Researcher: The target is 2-oxoglutarate dehydrogenase E1 from Cytobacillus luteolus, possibly a single domain.

Target sequence: MNKIKTLSMIQPWASLFMLGAINHETRSWKTKYRGPIAIHSSQKLDKHACRLTHVESLLQKYGYTQDTLPLGAVIGVCELENCLRIIENNNSSAVLEDGEMISGIEYLLGDYKIGGFVWKVKGKRLLKTPLPAKGQLGLWNCNIENYPK

Starting minibinder: RNFFYNFFSEEELRNEIKEGIEEADDDDPLKKEILIILLAILESDDERAEEAIRALMEYIERIDFKDDDAQNYLNALAEVVLHFIRERREERQ

This is the structural model for those sequences.
């Protein structure tokens, strides 16, 4: 029996993150864990977010509508490289503790509160077939028989 | 704006915390104590509830939990409590 550390996200953010339409996930908390993580889409859909012009355009670019987004499933995997503290926000950009500046659509669609954390990942890969699973809080262990492909 | 806060209804959140308190091992009294405080904050009608939850989150961050999963879980749970406290304040205005 295999386990993978899993982070649950509400749609459309889970799919937009895995597609690379937005690059970063922000949380008010960090983890010491580094390595493989799965991205899980919860059963919840943020309909307000889906109606935002920028979000709707991004979804359409990748062939999605709010009605076609996967829910209640692990949708992809990636590698967690770092959790970086957000140290500045000037209402149009944010600065991370390593000096990186976040601006433009990435800033607009995220929640870059000072004292929060940007989760930096690499190697985003969508599963061919989403794996149904119930979401949990935090970075939780999802049971799998094999690593998702 | 971070939208993951809508995992739970407030009732689901309350039940999650209560179950955690009941299931807490006597060998993990700090986790149980934090869950009790979280529930008290969630159930209070105190105007300073947001300050209380933020102070608790800073306290959780300083604790050297042997189990990183416990710290992550408590931080995520506190974040959801903060969300509902803010929602109540917006509804009163």
């Amino acid at each position: 029996m295999n386990k993978i550390k899993t982070l649950s996200m509400i749609q459309p953010w889970a799919s937009l993150f895995m597609l690379g339409a937005i690059n970063h996930e922000t949380r008010s908390w960090k983890t010491k864990y580094r390595g493989p993580i799965a991205i899980h889409s919860s059963q919840k859909l943020d309909k307000h977010a889906c109606r935002l012009t920028h979000v709707e355009s991004l979804l359409q670019k990748y062939g999605y509508t709010q009605d076609t987004l996967p829910l209640g499933a692990v949708i992809g995997v990636c590698e967690l490289e770092n959790c970086l503290r957000i140290i500045e926000n000037n209402n149009s950009s944010a600065v991370l503790e390593d000096g990186e500046m976040i601006s433009g659509i990435e800033y607009l669609l995220g929640d870059y509160k000072i004292g929060g954390f940007v989760w930096k990942v690499k190697g985003k890969r969508l599963l061919k077939t989403p794996l149904p699973a119930k979401g949990q809080l935090g970075l939780w262990n999802c049971n799998i028989e094999n690593y998702p492909k | 704006r971070n939208f993951f806060y809508n995992f739970f209804s407030e009732e689901e959140l309350r039940n999650e915390i209560k179950e955690g308190i009941e299931e807490a091992d006597d060998d993990d009294p700090l986790k149980k104590e934090i869950l009790i405080i979280l529930l008290a904050i969630l159930e209070s009608d105190d105007e300073r509830a947001e300050e209380a939850i933020r102070a608790l989150m800073e306290y959780i961050e300083r604790i050297d939990f042997k189990d990183d999963d416990a710290q992550n879980y408590l931080n995520a749970l506190a974040e959801v409590v903060l969300h509902f406290i803010r929602e109540r304040r917006e509804e009163r205005q």

How does the binder sit?

Modeller: All structures and binding outcomes here are computed predictions, not laboratory measurements. The binder's fourth helix lies against target Trp29 and Leu137, with its Asn72 and Glu79 hydrogen-bonding to target Thr31 and Ser28 respectively. Phenylalanines in the binder's N-terminal loop meet target Trp13, Arg27 and Leu137.

Researcher: What do Gln71 to Met, Leu77 to His and Glu79 to Leu do in the fourth helix?

Modeller: Predicted binding is greatly reduced, with no reliable placement. Leucine cannot reproduce Glu79's hydrogen bond to target Ser28, and histidine brings polarity where Leu77 meets target Leu137. Either could matter.

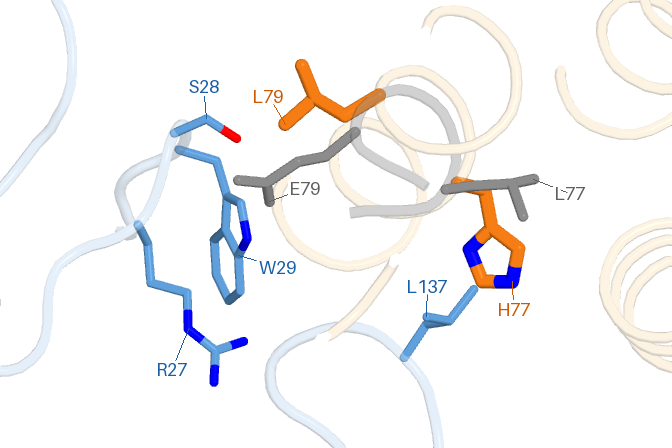
Glu79 to Leu and Leu77 to His (old side chains gray, new orange) near target Ser28 and Leu137 (blue). Only one of the repeated predictions is pictured each time, with dashes for its possible hydrogen bonds; the text follows the consensus of the predictions, so the two can differ.

Researcher: And Met57 to Gln and Glu61 to Trp in the third helix, with Ala76 to Gly in the fourth?

Modeller: The modelled interface improves greatly, making this the current lead. Gln57 hydrogen-bonds to target Ser28, which methionine only grazes. Where Glu61 has no lasting partner, Trp61 lays its broad ring along target Lys30, Thr31 and Lys32. Gly76 retreats from target Trp29 and Leu137, perhaps allowing the accompanying shift in pose, in which binder Glu58 pairs with target Arg85. No single mutation can take the credit.

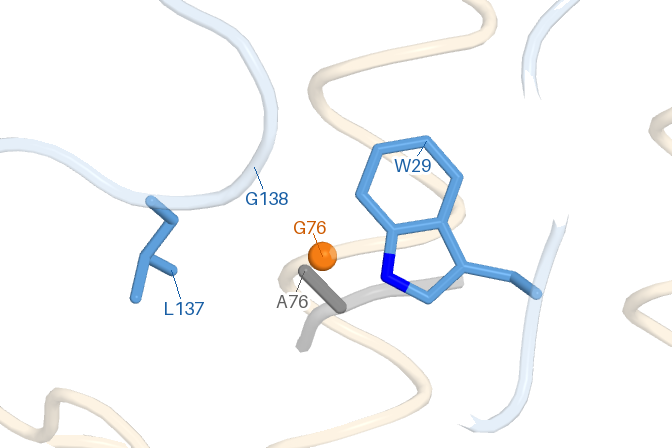
Ala76 to Gly beside target Trp29, Leu137 and Gly138.

Researcher: What about Arg1 to Met, Glu79 to Trp and Arg86 to Tyr?

Modeller: They are expected to hurt badly. The binder sits differently, and all three positions lose their partners. Glu79's salt bridge to target Arg27 and hydrogen bonds to Ser28 and Trp29 disappear, plausibly because a bulky ring cannot replace a carboxylate.

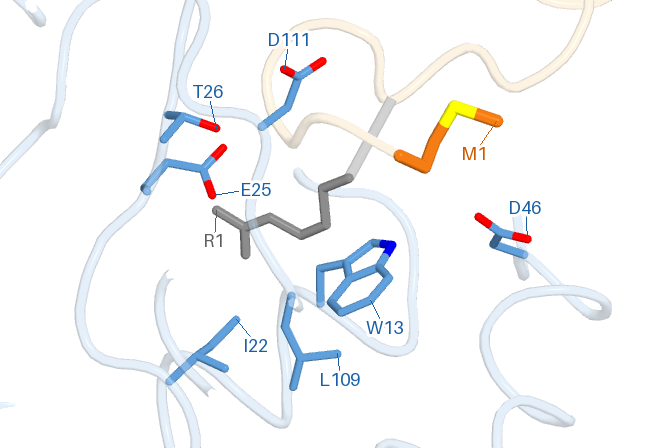
Arg1 to Met near target Trp13 and Glu25.

Researcher: How about Arg1 to Gln, Tyr5 to Phe and Gly76 to Lys?

Modeller: Predicted binding falls sharply, leaving the pose uncertain. Gly76 lies close to target Trp29 and Leu137, where a long, charged lysine may not fit, though the loop mutations could contribute.

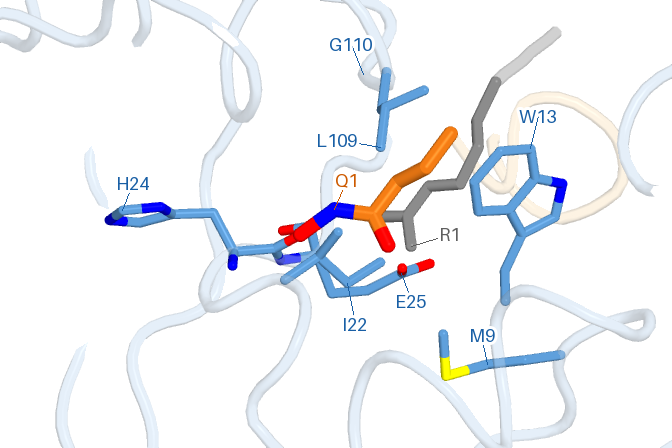
Arg1 to Gln near target Trp13 and His24.

Researcher: And Arg1 to Trp, Asn2 to Leu and Glu79 to Pro?

Modeller: The modelled interface deteriorates severely, and no dependable pose emerges. Proline removes Glu79's hydrogen-bonding side chain and probably distorts the fourth helix too.

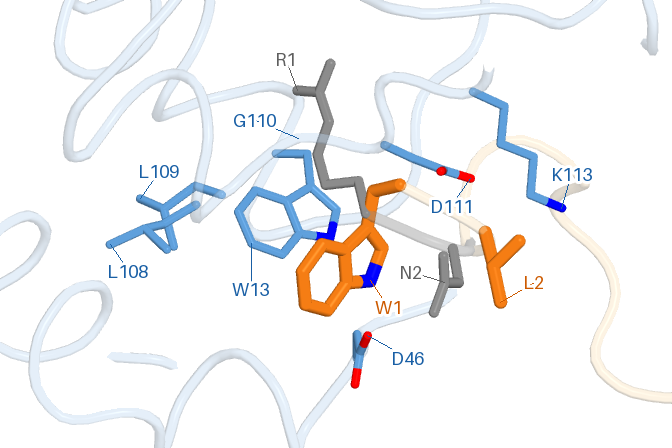
Arg1 to Trp and Asn2 to Leu near target Trp13 and Asp111.

Researcher: What follows from Arg1 to Gly, Asn72 to Gln and Asn75 to Gln?

Modeller: They are predicted to weaken binding greatly, with no trustworthy placement. Both asparagines rest on target Trp29, and Asn72 hydrogen-bonds to target Thr31. Glutamine keeps the amide but adds a carbon, possibly overshooting a close fit.

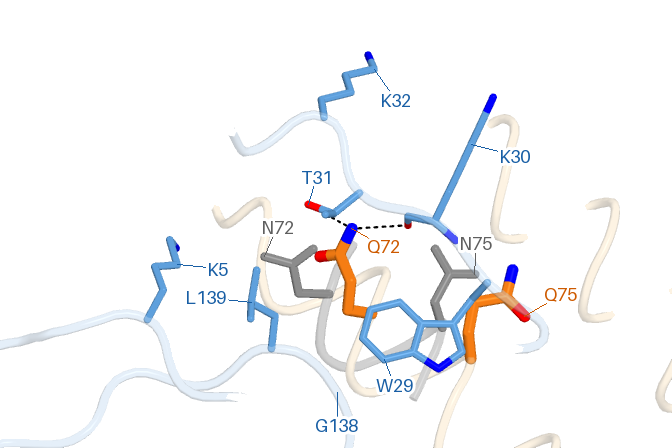
Asn72 to Gln and Asn75 to Gln near target Trp29 and Thr31.

Researcher: And Leu77 to Tyr, Leu82 to Arg and Arg86 to Glu, along the fourth helix?

Modeller: Predicted binding is essentially unchanged. Glu86 turns a like-charge encounter with target Lys113 into a salt bridge, Tyr77 still meets target Leu137, and Arg82 leans on target Ser28. Contacts lost by the third helix may offset the gains.

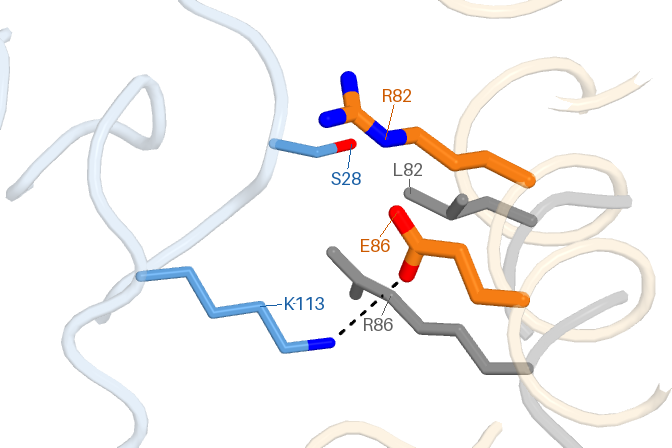
Arg86 to Glu and Leu82 to Arg near target Lys113 and Ser28.

Researcher: What about Phe4 to Gln, Asn6 to Ser and Phe7 to Thr in the loop?

Modeller: The modelled interface is about as good as before. Thr7 gives up phenylalanine's contact with target Leu137, while Gln4's amide hydrogen-bonds to target Ser8, perhaps compensating. The current lead stays.

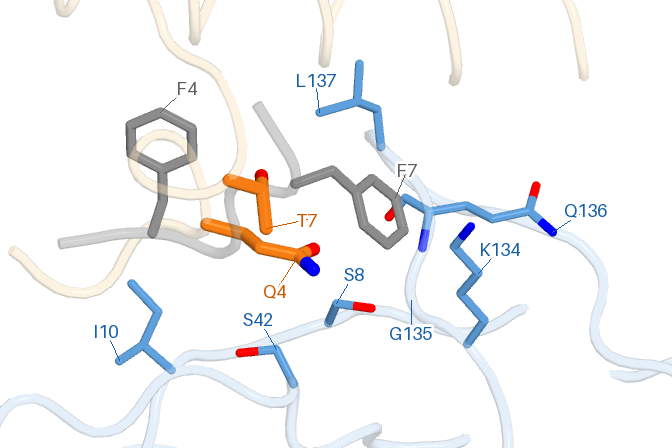
Phe4 to Gln and Phe7 to Thr near target Ser8 and Leu137.

Researcher: How do Arg1 to Gly, Asn2 to Ser and Phe3 to Gly fare?

Modeller: Predicted binding is improved, and this variant becomes the current lead. Arg1's contacts with target Trp13 and His24 give way to a backbone hydrogen bond between Gly1 and target Leu109. Ser2 settles against target Asp111, and Gly3's backbone bonds to target Ile10, Glu25 and Arg27. Smaller residues may let the main chain approach more closely. The gain comes despite Glu79 losing its salt bridge.

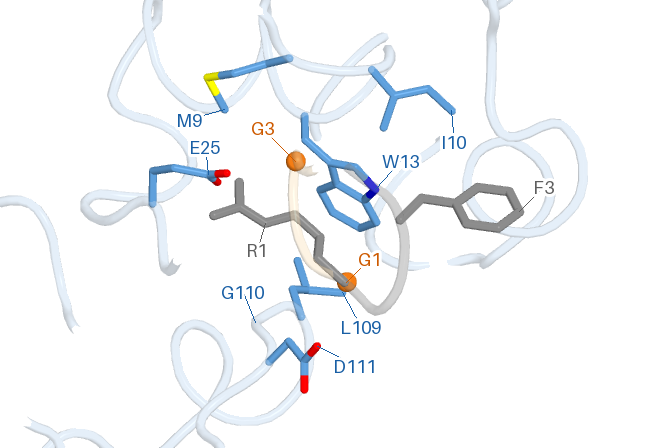
Arg1 to Gly and Phe3 to Gly near target Ile10, Glu25 and Leu109.

Researcher: And Gln57 to Thr, Val80 to Met and Leu82 to Asn?

Modeller: This variant is expected to bind far more weakly, and its pose is unresolved. Threonine may be too short for Gln57's hydrogen bond to target Ser28, while methionine could crowd target Leu137, which Val80 just brushes.

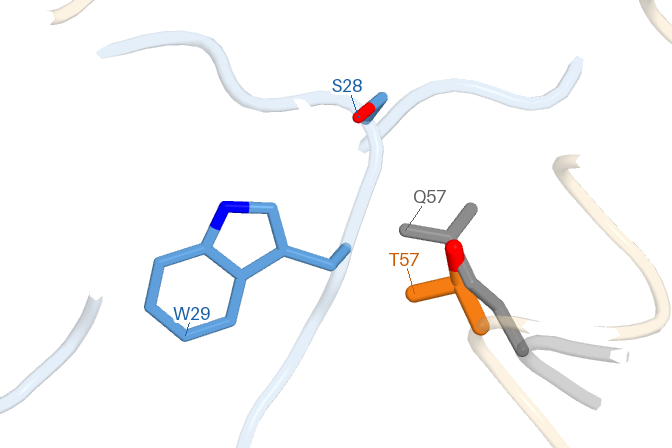
Gln57 to Thr beside target Ser28 and Trp29.

Researcher: What about Asp69 to Gln, Asn75 to His and Leu77 to Glu in the fourth helix?

Modeller: Predicted binding is reduced. Neutral Gln69 loses the salt bridge to target Lys5 and the hydrogen bond to target Asn141. Glu77 hardly reaches target Leu137, probably a poor neighbour for a charge. His75 keeps the contact with target Trp29.

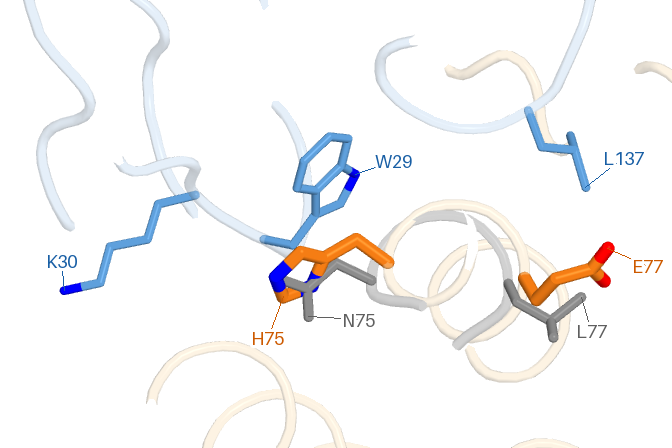
Asn75 to His and Leu77 to Glu near target Trp29 and Leu137.

Researcher: And Phe4 to Leu, Arg54 to Ala and Leu77 to Ile?

Modeller: Expected binding holds roughly level, so none is kept. Leu4 gains contact with target Trp13 and a backbone bond to target Ile10, but other loop bonds go. Ala54, in the third helix, loses arginine's hydrogen bond to target Gly115, and Ile77 only skims target Leu137.

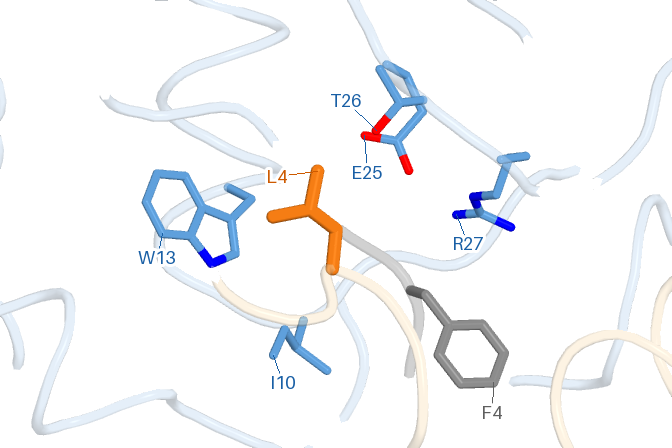
Phe4 to Leu near target Ile10 and Trp13.

Researcher: What do Phe4 to Ile, Phe8 to Val and Arg54 to Ile do?

Modeller: They leave predicted binding about unchanged, and the current lead stands. Ile4 grazes target Arg27, the smaller Val8 loosens against target Leu137, and Ile54 has no stable partner. Arg54 appears dispensable, although Glu79's restored salt bridge may compensate in both variants.

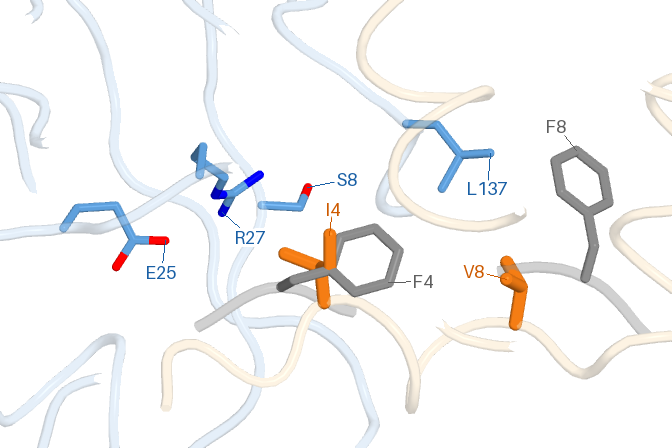
Phe4 to Ile and Phe8 to Val near target Arg27 and Leu137.

Researcher: How about Tyr5 to Lys, Asn72 to Asp and Val80 to Ser?

Modeller: Together they are predicted to strengthen binding, giving a new current lead. Asp72, similar in shape to asparagine, keeps its contacts with target Trp29, Thr31 and Leu139, and little Ser80 nestles against target Leu137. Binder Lys5 retains only target Ile10 among tyrosine's partners. The loop trades some bonds for others, with Ser2 now meeting target Trp13 and Asn6's backbone bonding to target Lys44. The contacts don't single out a cause.

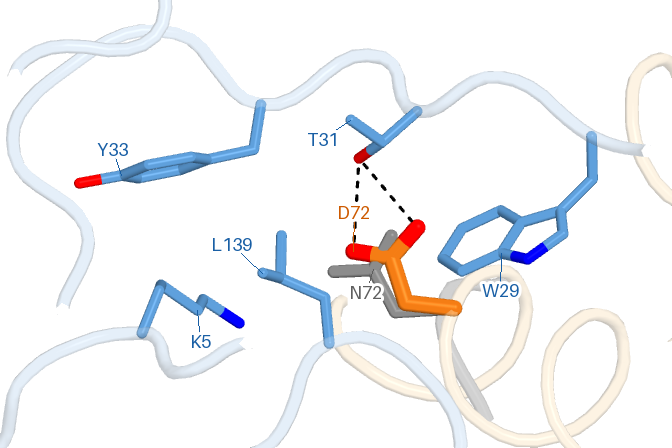
Asn72 to Asp near target Trp29, Thr31 and Leu139.

Researcher: And Ser2 to Ala, Asp69 to Phe and Glu79 to Gln?

Modeller: The modelled interface deteriorates sharply. All three still touch the target, but Ala2 loses the hydrogen bonds to target Trp13 and Leu109, Phe69 cannot form the salt bridge to target Lys5, and Gln79 loses its polar bonds to target Arg27, Ser28 and Trp29. Packing alone seems insufficient here.

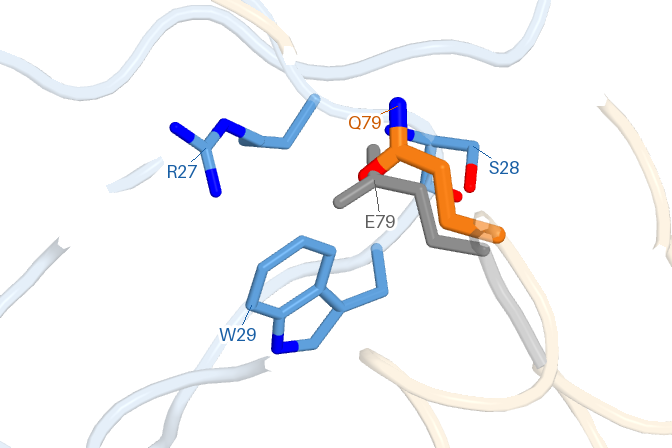
Glu79 to Gln beside target Arg27, Ser28 and Trp29.

Researcher: What about Phe7 to Tyr, Asp72 to Leu and Asn75 to Asp?

Modeller: They are expected to hurt greatly, and no convincing pose results. Leucine cannot keep Asp72's hydrogen bond to target Thr31, and Asp75 would put a charge against target Trp29. Tyrosine's hydroxyl may also crowd Phe7's site among target Ile10, Ser42 and Leu137.

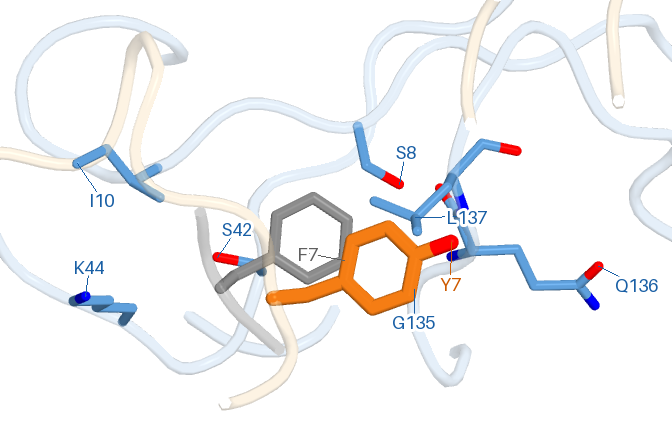
Phe7 to Tyr, overlaid on the current lead's pose, near target Ile10, Ser42 and Leu137.

Researcher: Which design is best overall?

Modeller: The current lead, with a confidently modelled interface and far better predicted binding than the start. It carries Gln57, Trp61 and Gly76, then Gly1, Ser2 and Gly3, then Lys5, Asp72 and Ser80.

Final sequence: GSGFKNFFSEEELRNEIKEGIEEADDDDPLKKEILIILLAILESDDERAEEAIRALQEYIWRIDFKDDDAQDYLNGLAESVLHFIRERREERQ

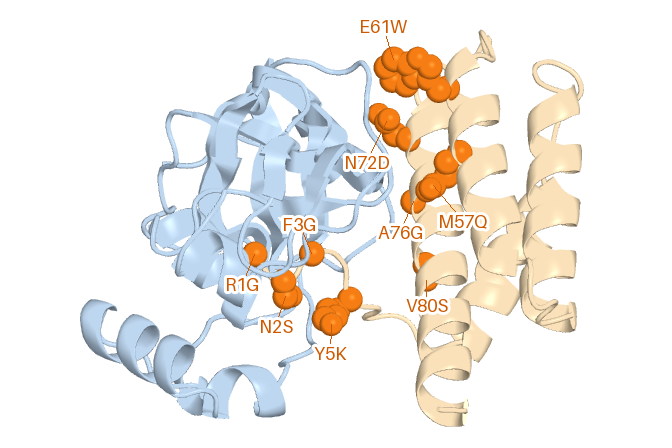
The final complex, with the target pale blue, the binder pale orange and side chains changed from the start as orange spheres.

Researcher: What does this target want from a binder?

Modeller: Because the mutations come in groups, individual preferences are inferred. The predictions favor acids at binder positions 79 and 69, facing the target's Arg27 to Trp29 stretch and Lys5 respectively. Every variant replacing Glu79 fares far worse, and its hydrogen bonds seem more important than its salt bridge. They also favor a short, polar Asp or Asn at 72 for target Thr31, Gln57 for target Ser28, and a broad Trp61 along target Lys30 to Lys32. Small residues suit binder positions 1 to 3, 76 and 80, while 4 and 54 tolerate change. The predictions argue against long side chains at 76 and 80, charge at 77 beside target Leu137, and trading the polar anchors for hydrophobic bulk.